Binder substitutions against a resolvase/invertase-type recombinase

The target was a resolvase/invertase-type recombinase catalytic domain-containing protein from Pseudomonadota.

Target sequence: MAKFDRTFVRFVCYRRVESQKQRLGLFQAFDEARDCDFAPSWALKQIGELSDWFQQHLTVPSQFSRGGWKGRGQPGLSWFKPAAADHIRQMHQLKLALEACGVHVDILTTRDPGHIIWQDEYQVVAEPGARKF

Starting binder: SEEIERRIERLLERLRRMLERGQDDEESERVGLELAAEIRRLNRLDRERARRYRKRLRAVLKAAGPDALGLAAVIMNAVYPLDGVSAREFLPQ

Nothing here was measured; all structures and binding outcomes are computational predictions.

In trial 1, under L82M and D83I, predicted affinity moved downward from that of the starting design, the first incumbent. The binder's loop residue Leu82 had rested against target Phe27, Phe54 and Leu58, while its neighbour Asp83 hydrogen-bonded to the target backbone from Leu26 to Gln28. An isoleucine side chain cannot form such bonds, but the variant could not be placed reliably, so the cause remained uncertain.

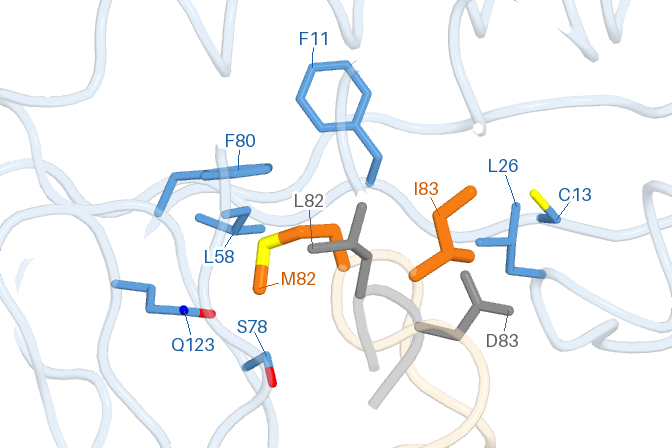
D83I and L82M are shown with target Leu26, Leu58 and Phe80, with old side chains gray, new ones orange and target residues blue. Here and below, any dashes link polar atoms that lie close in one sampled model; the discussion ignores those that don't recur across predictions.

Trial 2 combined N77G and P81L, and predicted affinity went down. Binder Asn77, in helix 4, had touched target Phe64, and the binder's loop residue Pro81 had met target Val60. Adding glycine and removing proline could both loosen the backbone, though no dependable model of the complex emerged to support this.

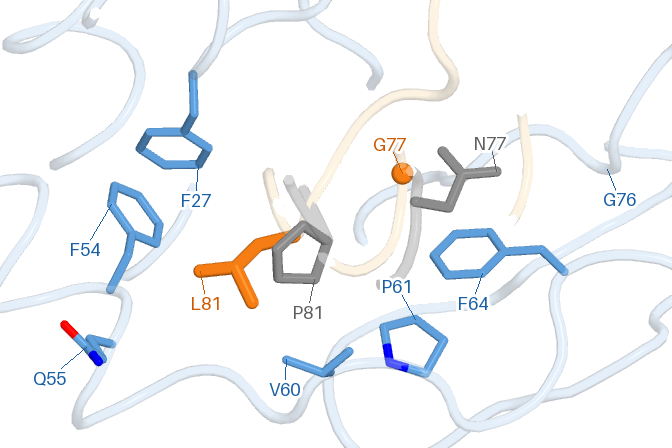
P81L and N77G are shown with target Phe27, Val60 and Phe64.

For trial 3, the model estimated that E29D left binding about the same. The shorter side chain in binder helix 2 lost its salt bridge to target Arg72, while binder Arg58 gained contact with target Gln28. The bridge appeared dispensable, and the incumbent stayed.

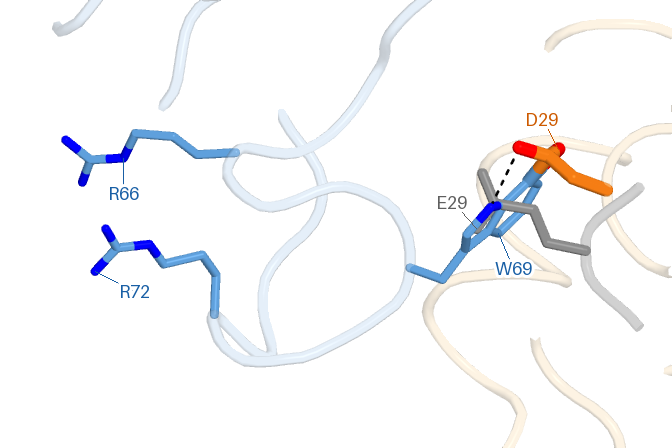
E29D is shown with target Arg66, Trp69 and Arg72.

Under R54E and R88V, in trial 4, computed affinity fell. Arg54 in binder helix 3 had formed a salt bridge with target Asp31, whereas the binder's loop residue Arg88 had no consistent partner. Repulsion between the new glutamate and that aspartate was plausible, but the substitutions came together and the variant's placement was uncertain.

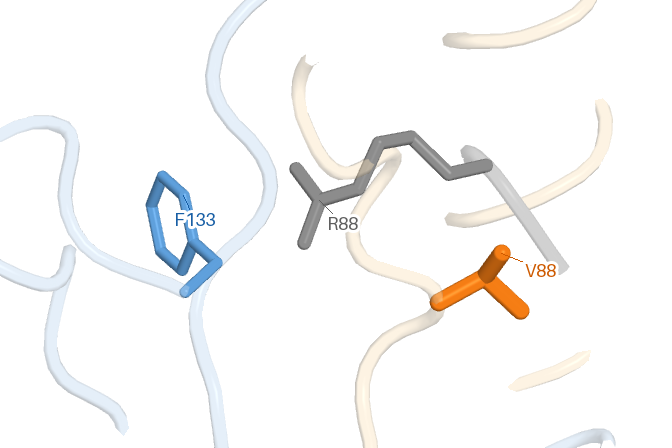
R88V is shown with target Phe133, with the variant laid onto the earlier design's pose.

In trial 5, predicted affinity for the G70H and D83G variant went up. Gly70 in binder helix 4 had only grazed the target. Histidine, with its flat, polar ring, lay against target Arg72, Gln74 and Pro75 and hydrogen-bonded to Arg72 and the Gly73 backbone. Binder Gly83 gave up the aspartate's hydrogen bonds, while the adjacent Leu82 reached target Phe80 and Met91. Either substitution could have helped, and both entered the new incumbent.

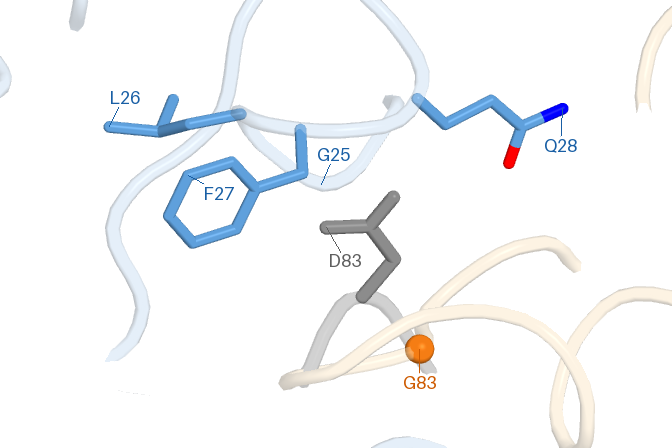
D83G is shown with target Gly25, Leu26, Phe27 and Gln28.

The model estimated that H70G with V79L, in trial 6, diminished binding. Removing the histidine erased its hydrogen bonds and most of its packing, and the binder shifted on the target. Binder position 79, also in helix 4, made no lasting contact as valine or leucine. The missing histidine was therefore the likelier cause, although its effect was not isolated.

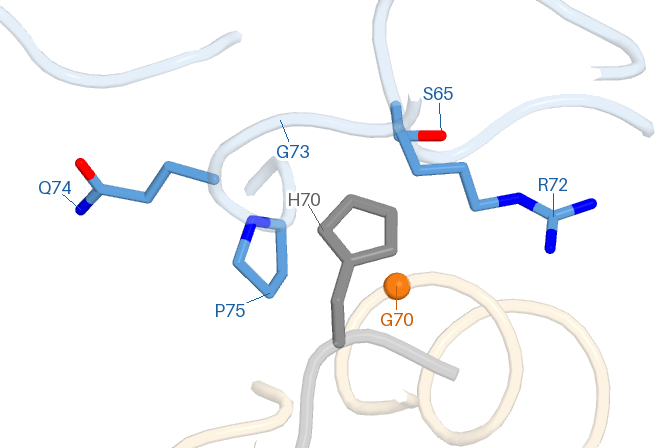
H70G is shown with target Arg72, Gly73, Gln74 and Pro75.

Under G84S, in trial 7, modelled affinity hardly moved. The binder's loop glycine had made a backbone hydrogen bond to target Arg10; serine only brushed that residue and others, including target Leu77 and Ser78. The bond seemed unnecessary, and the incumbent was retained.

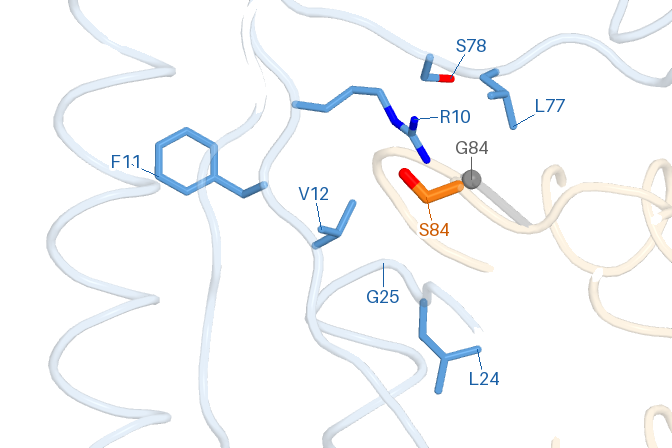
G84S is shown with target Arg10, Leu24, Leu77 and Ser78.

Trial 8 paired E20R with D24Y, and predicted affinity stayed about the same. Position 20 in binder helix 1 had no regular partner with either charge. In the following loop, Tyr24 traded the aspartate's salt bridge with target Arg72 for a glancing contact with target Trp69. Again a bridge to that arginine looked expendable, and neither substitution was kept.

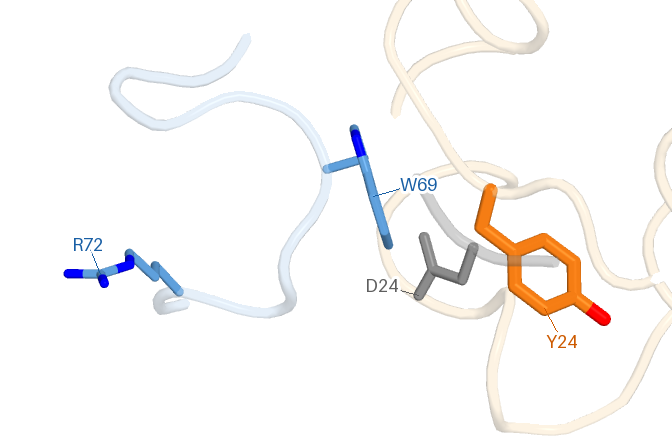
D24Y is shown with target Trp69 and Arg72.

In trial 9, the model estimated that L33R with G84S boosted binding. Leu33 in binder helix 2 had not engaged the target, but the longer arginine, a good hydrogen-bond donor, bonded to the backbone of target Pro61 and leaned on Ser62. Binder Ser84 again made only faint contacts. Since G84S alone had been neutral on the same incumbent, L33R probably drove the gain. Both were carried forward.

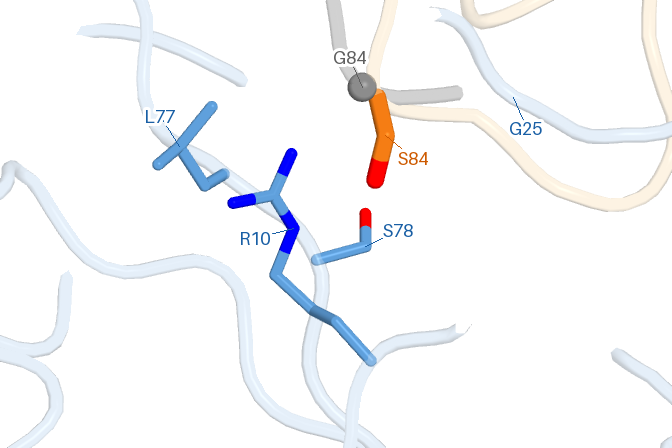
G84S is shown with target Arg10, Gly25, Leu77 and Ser78.

Under Y80H and S84Y, in trial 10, predicted affinity dropped sharply. The binder's loop residue Tyr80 had covered target Phe27, Gln28 and Asp31 and hydrogen-bonded to Asp31; the smaller histidine kept only Phe27. Binder Tyr84 met target Leu58 and Phe80, and the binder shifted, losing its Arg33 contacts. Lost reach at one position or added bulk at the other could have been responsible.

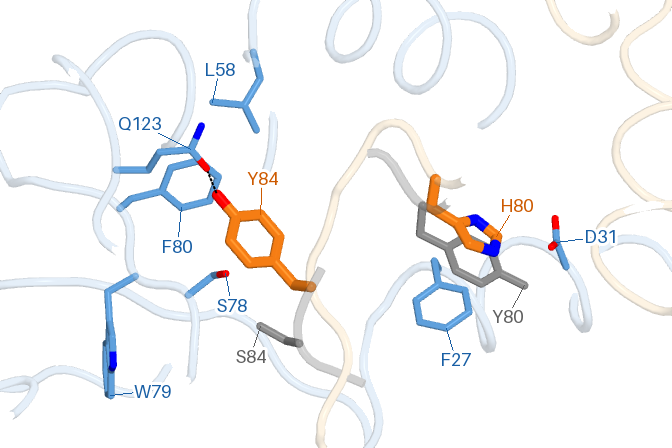
S84Y and Y80H are shown with target Phe27, Asp31, Leu58 and Phe80.

In trial 11, predicted affinity for the G83D variant went down steeply. The restored loop aspartate bonded to the backbone of target Leu26 and Gln28, but the binder moved, and its Arg40 and Asn43 lost hydrogen bonds to target Gln55. The local gain apparently came at the expense of helix 2, and the incumbent kept its glycine.

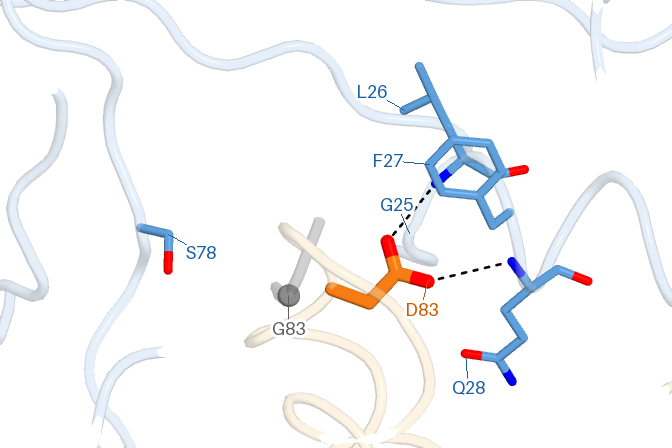
G83D is shown with target Gly25, Leu26, Phe27, Gln28 and Ser78.

For trial 12, the model estimated that L69A strengthened binding. Neither leucine nor alanine at this position in binder helix 4 held a target contact, so direct interactions did not explain the result. Elsewhere, binder Glu29 and Leu71 gained packing against target Trp69, perhaps because the smaller side chain let the helices settle differently. This variant became the incumbent.

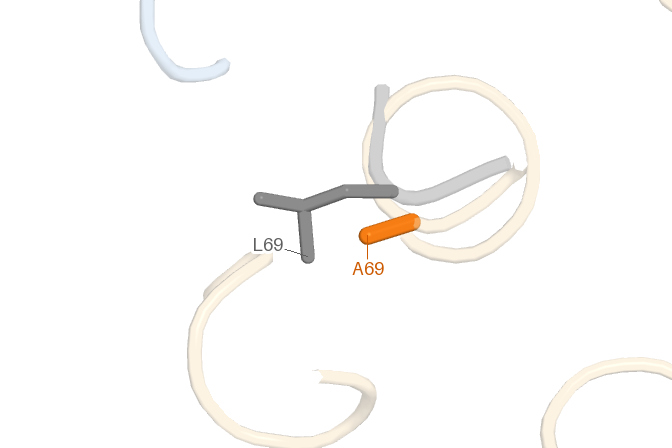
L69A is shown with no target residue close enough to be drawn.

Under R44G and A73L, in trial 13, computed affinity moved far downward. Arg44 in binder helix 2 had lightly touched target Asp52, Gln55 and Gln56, and glycine grazed only Asp52. Position 73 in binder helix 4 met target Pro75 as either residue, but binder Ala87 lost contact with that proline. These modest changes hardly accounted for the drop; glycine may have destabilized its helix, or leucine may have crowded the site.

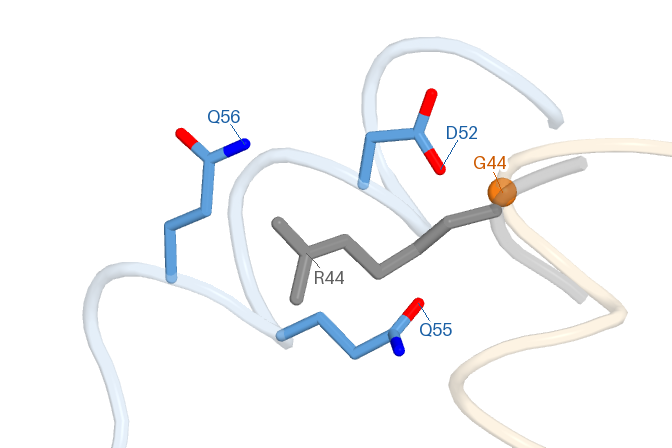
R44G is shown with target Asp52, Gln55 and Gln56.

Trial 14 applied G83D to the incumbent carrying Ala69, and predicted affinity rose. The aspartate hydrogen-bonded to the backbone of target Leu26, Phe27 and Gln28, as suits a carboxylate facing backbone amides. Binder Arg47 regained a salt bridge to target Asp52, and the backbone of binder Pro81 bonded to target Ser78. Only L69A distinguished this variant from that of trial 11, suggesting that alanine let the loop engage without displacing the rest of the interface. Asp83 was carried forward.

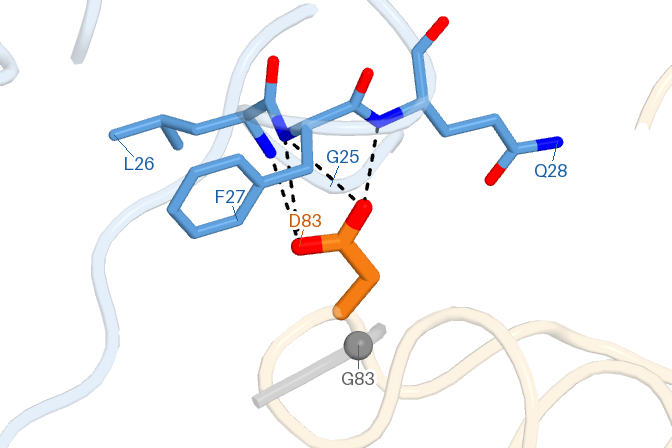
G83D is shown with target Gly25, Leu26, Phe27 and Gln28.

The model estimated that R33L with R88E, in trial 15, greatly diminished binding. Binder Leu33 lost the arginine's hold on target Pro61 and Ser62, while binder position 88 only skimmed the target before and after. Read alongside trial 9, this pointed to the loss of Arg33, although the charge reversal could have contributed.

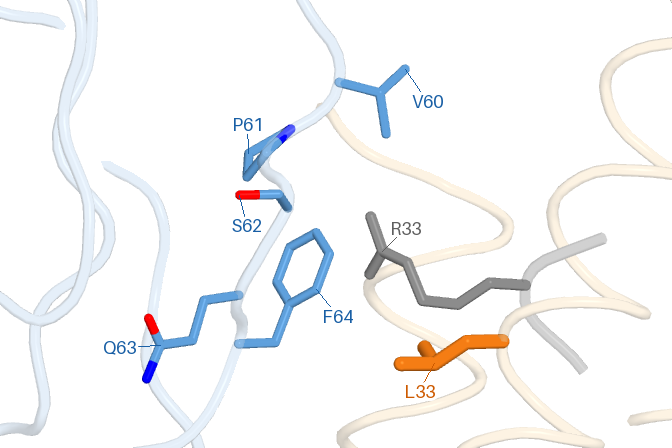
R33L is shown with target Pro61, Ser62 and Phe64.

Under R40Q, in trial 16, predicted affinity fell a long way. Arg40 in binder helix 2 had lain against target Val60 and made a backbone hydrogen bond to target Gln55; glutamine merely brushed Gln55. Binder Arg33 also lost its contacts, and binder His70 lost a hydrogen bond to target Ser65. The long arginine may thus have steadied a wider stretch of the interface.

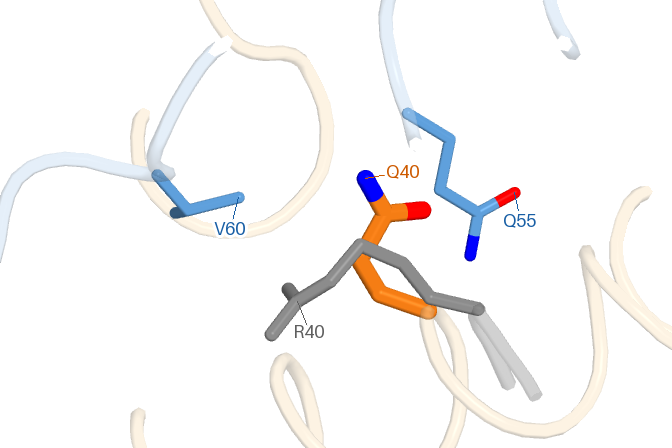
R40Q is shown with target Gln55 and Val60.

The best design overall came from trial 14 and differed from the start by L33R, L69A, G70H and G84S. Its predicted binding was far better than the starting design's, and its interface was modelled with confidence.

Final binder: SEEIERRIERLLERLRRMLERGQDDEESERVGRELAAEIRRLNRLDRERARRYRKRLRAVLKAAGPDAAHLAAVIMNAVYPLDSVSAREFLPQ

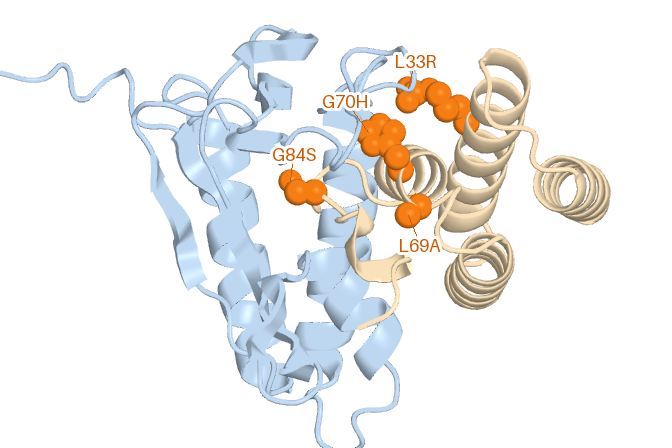
The whole final complex is shown with the target pale blue, the binder pale orange and side chains that differ from the start as orange spheres.

Against this target, the predictions favored a binder loop with a large, hydrogen-bonding aromatic, Tyr80, beside target Phe27 and Asp31, and a hydrophobic Leu82 among target Phe27, Phe54, Leu58 and Phe80. Binder Asp83 suited the target backbone at Leu26 to Gln28, but it beat glycine with a small alanine at binder position 69 and fared far worse with leucine there. Glycine and serine both served at binder position 84.

Along the binder's helices, the predictions favored long arginines at 33 and 40, reaching target Val60 to Ser62; histidine at 70 and a small residue at 73, facing the target loop around Pro75; and a positive charge at 54, opposite target Asp31. Salt bridges to target Arg72 appeared optional. The predictions argued against shortening binder Arg40 and, less surely because the evidence came from paired substitutions, against replacing Arg33, Tyr80, Pro81 or Leu82, adding bulk at 73 or 84, making 54 acidic, or putting glycine at helical positions 44, 70 or 77.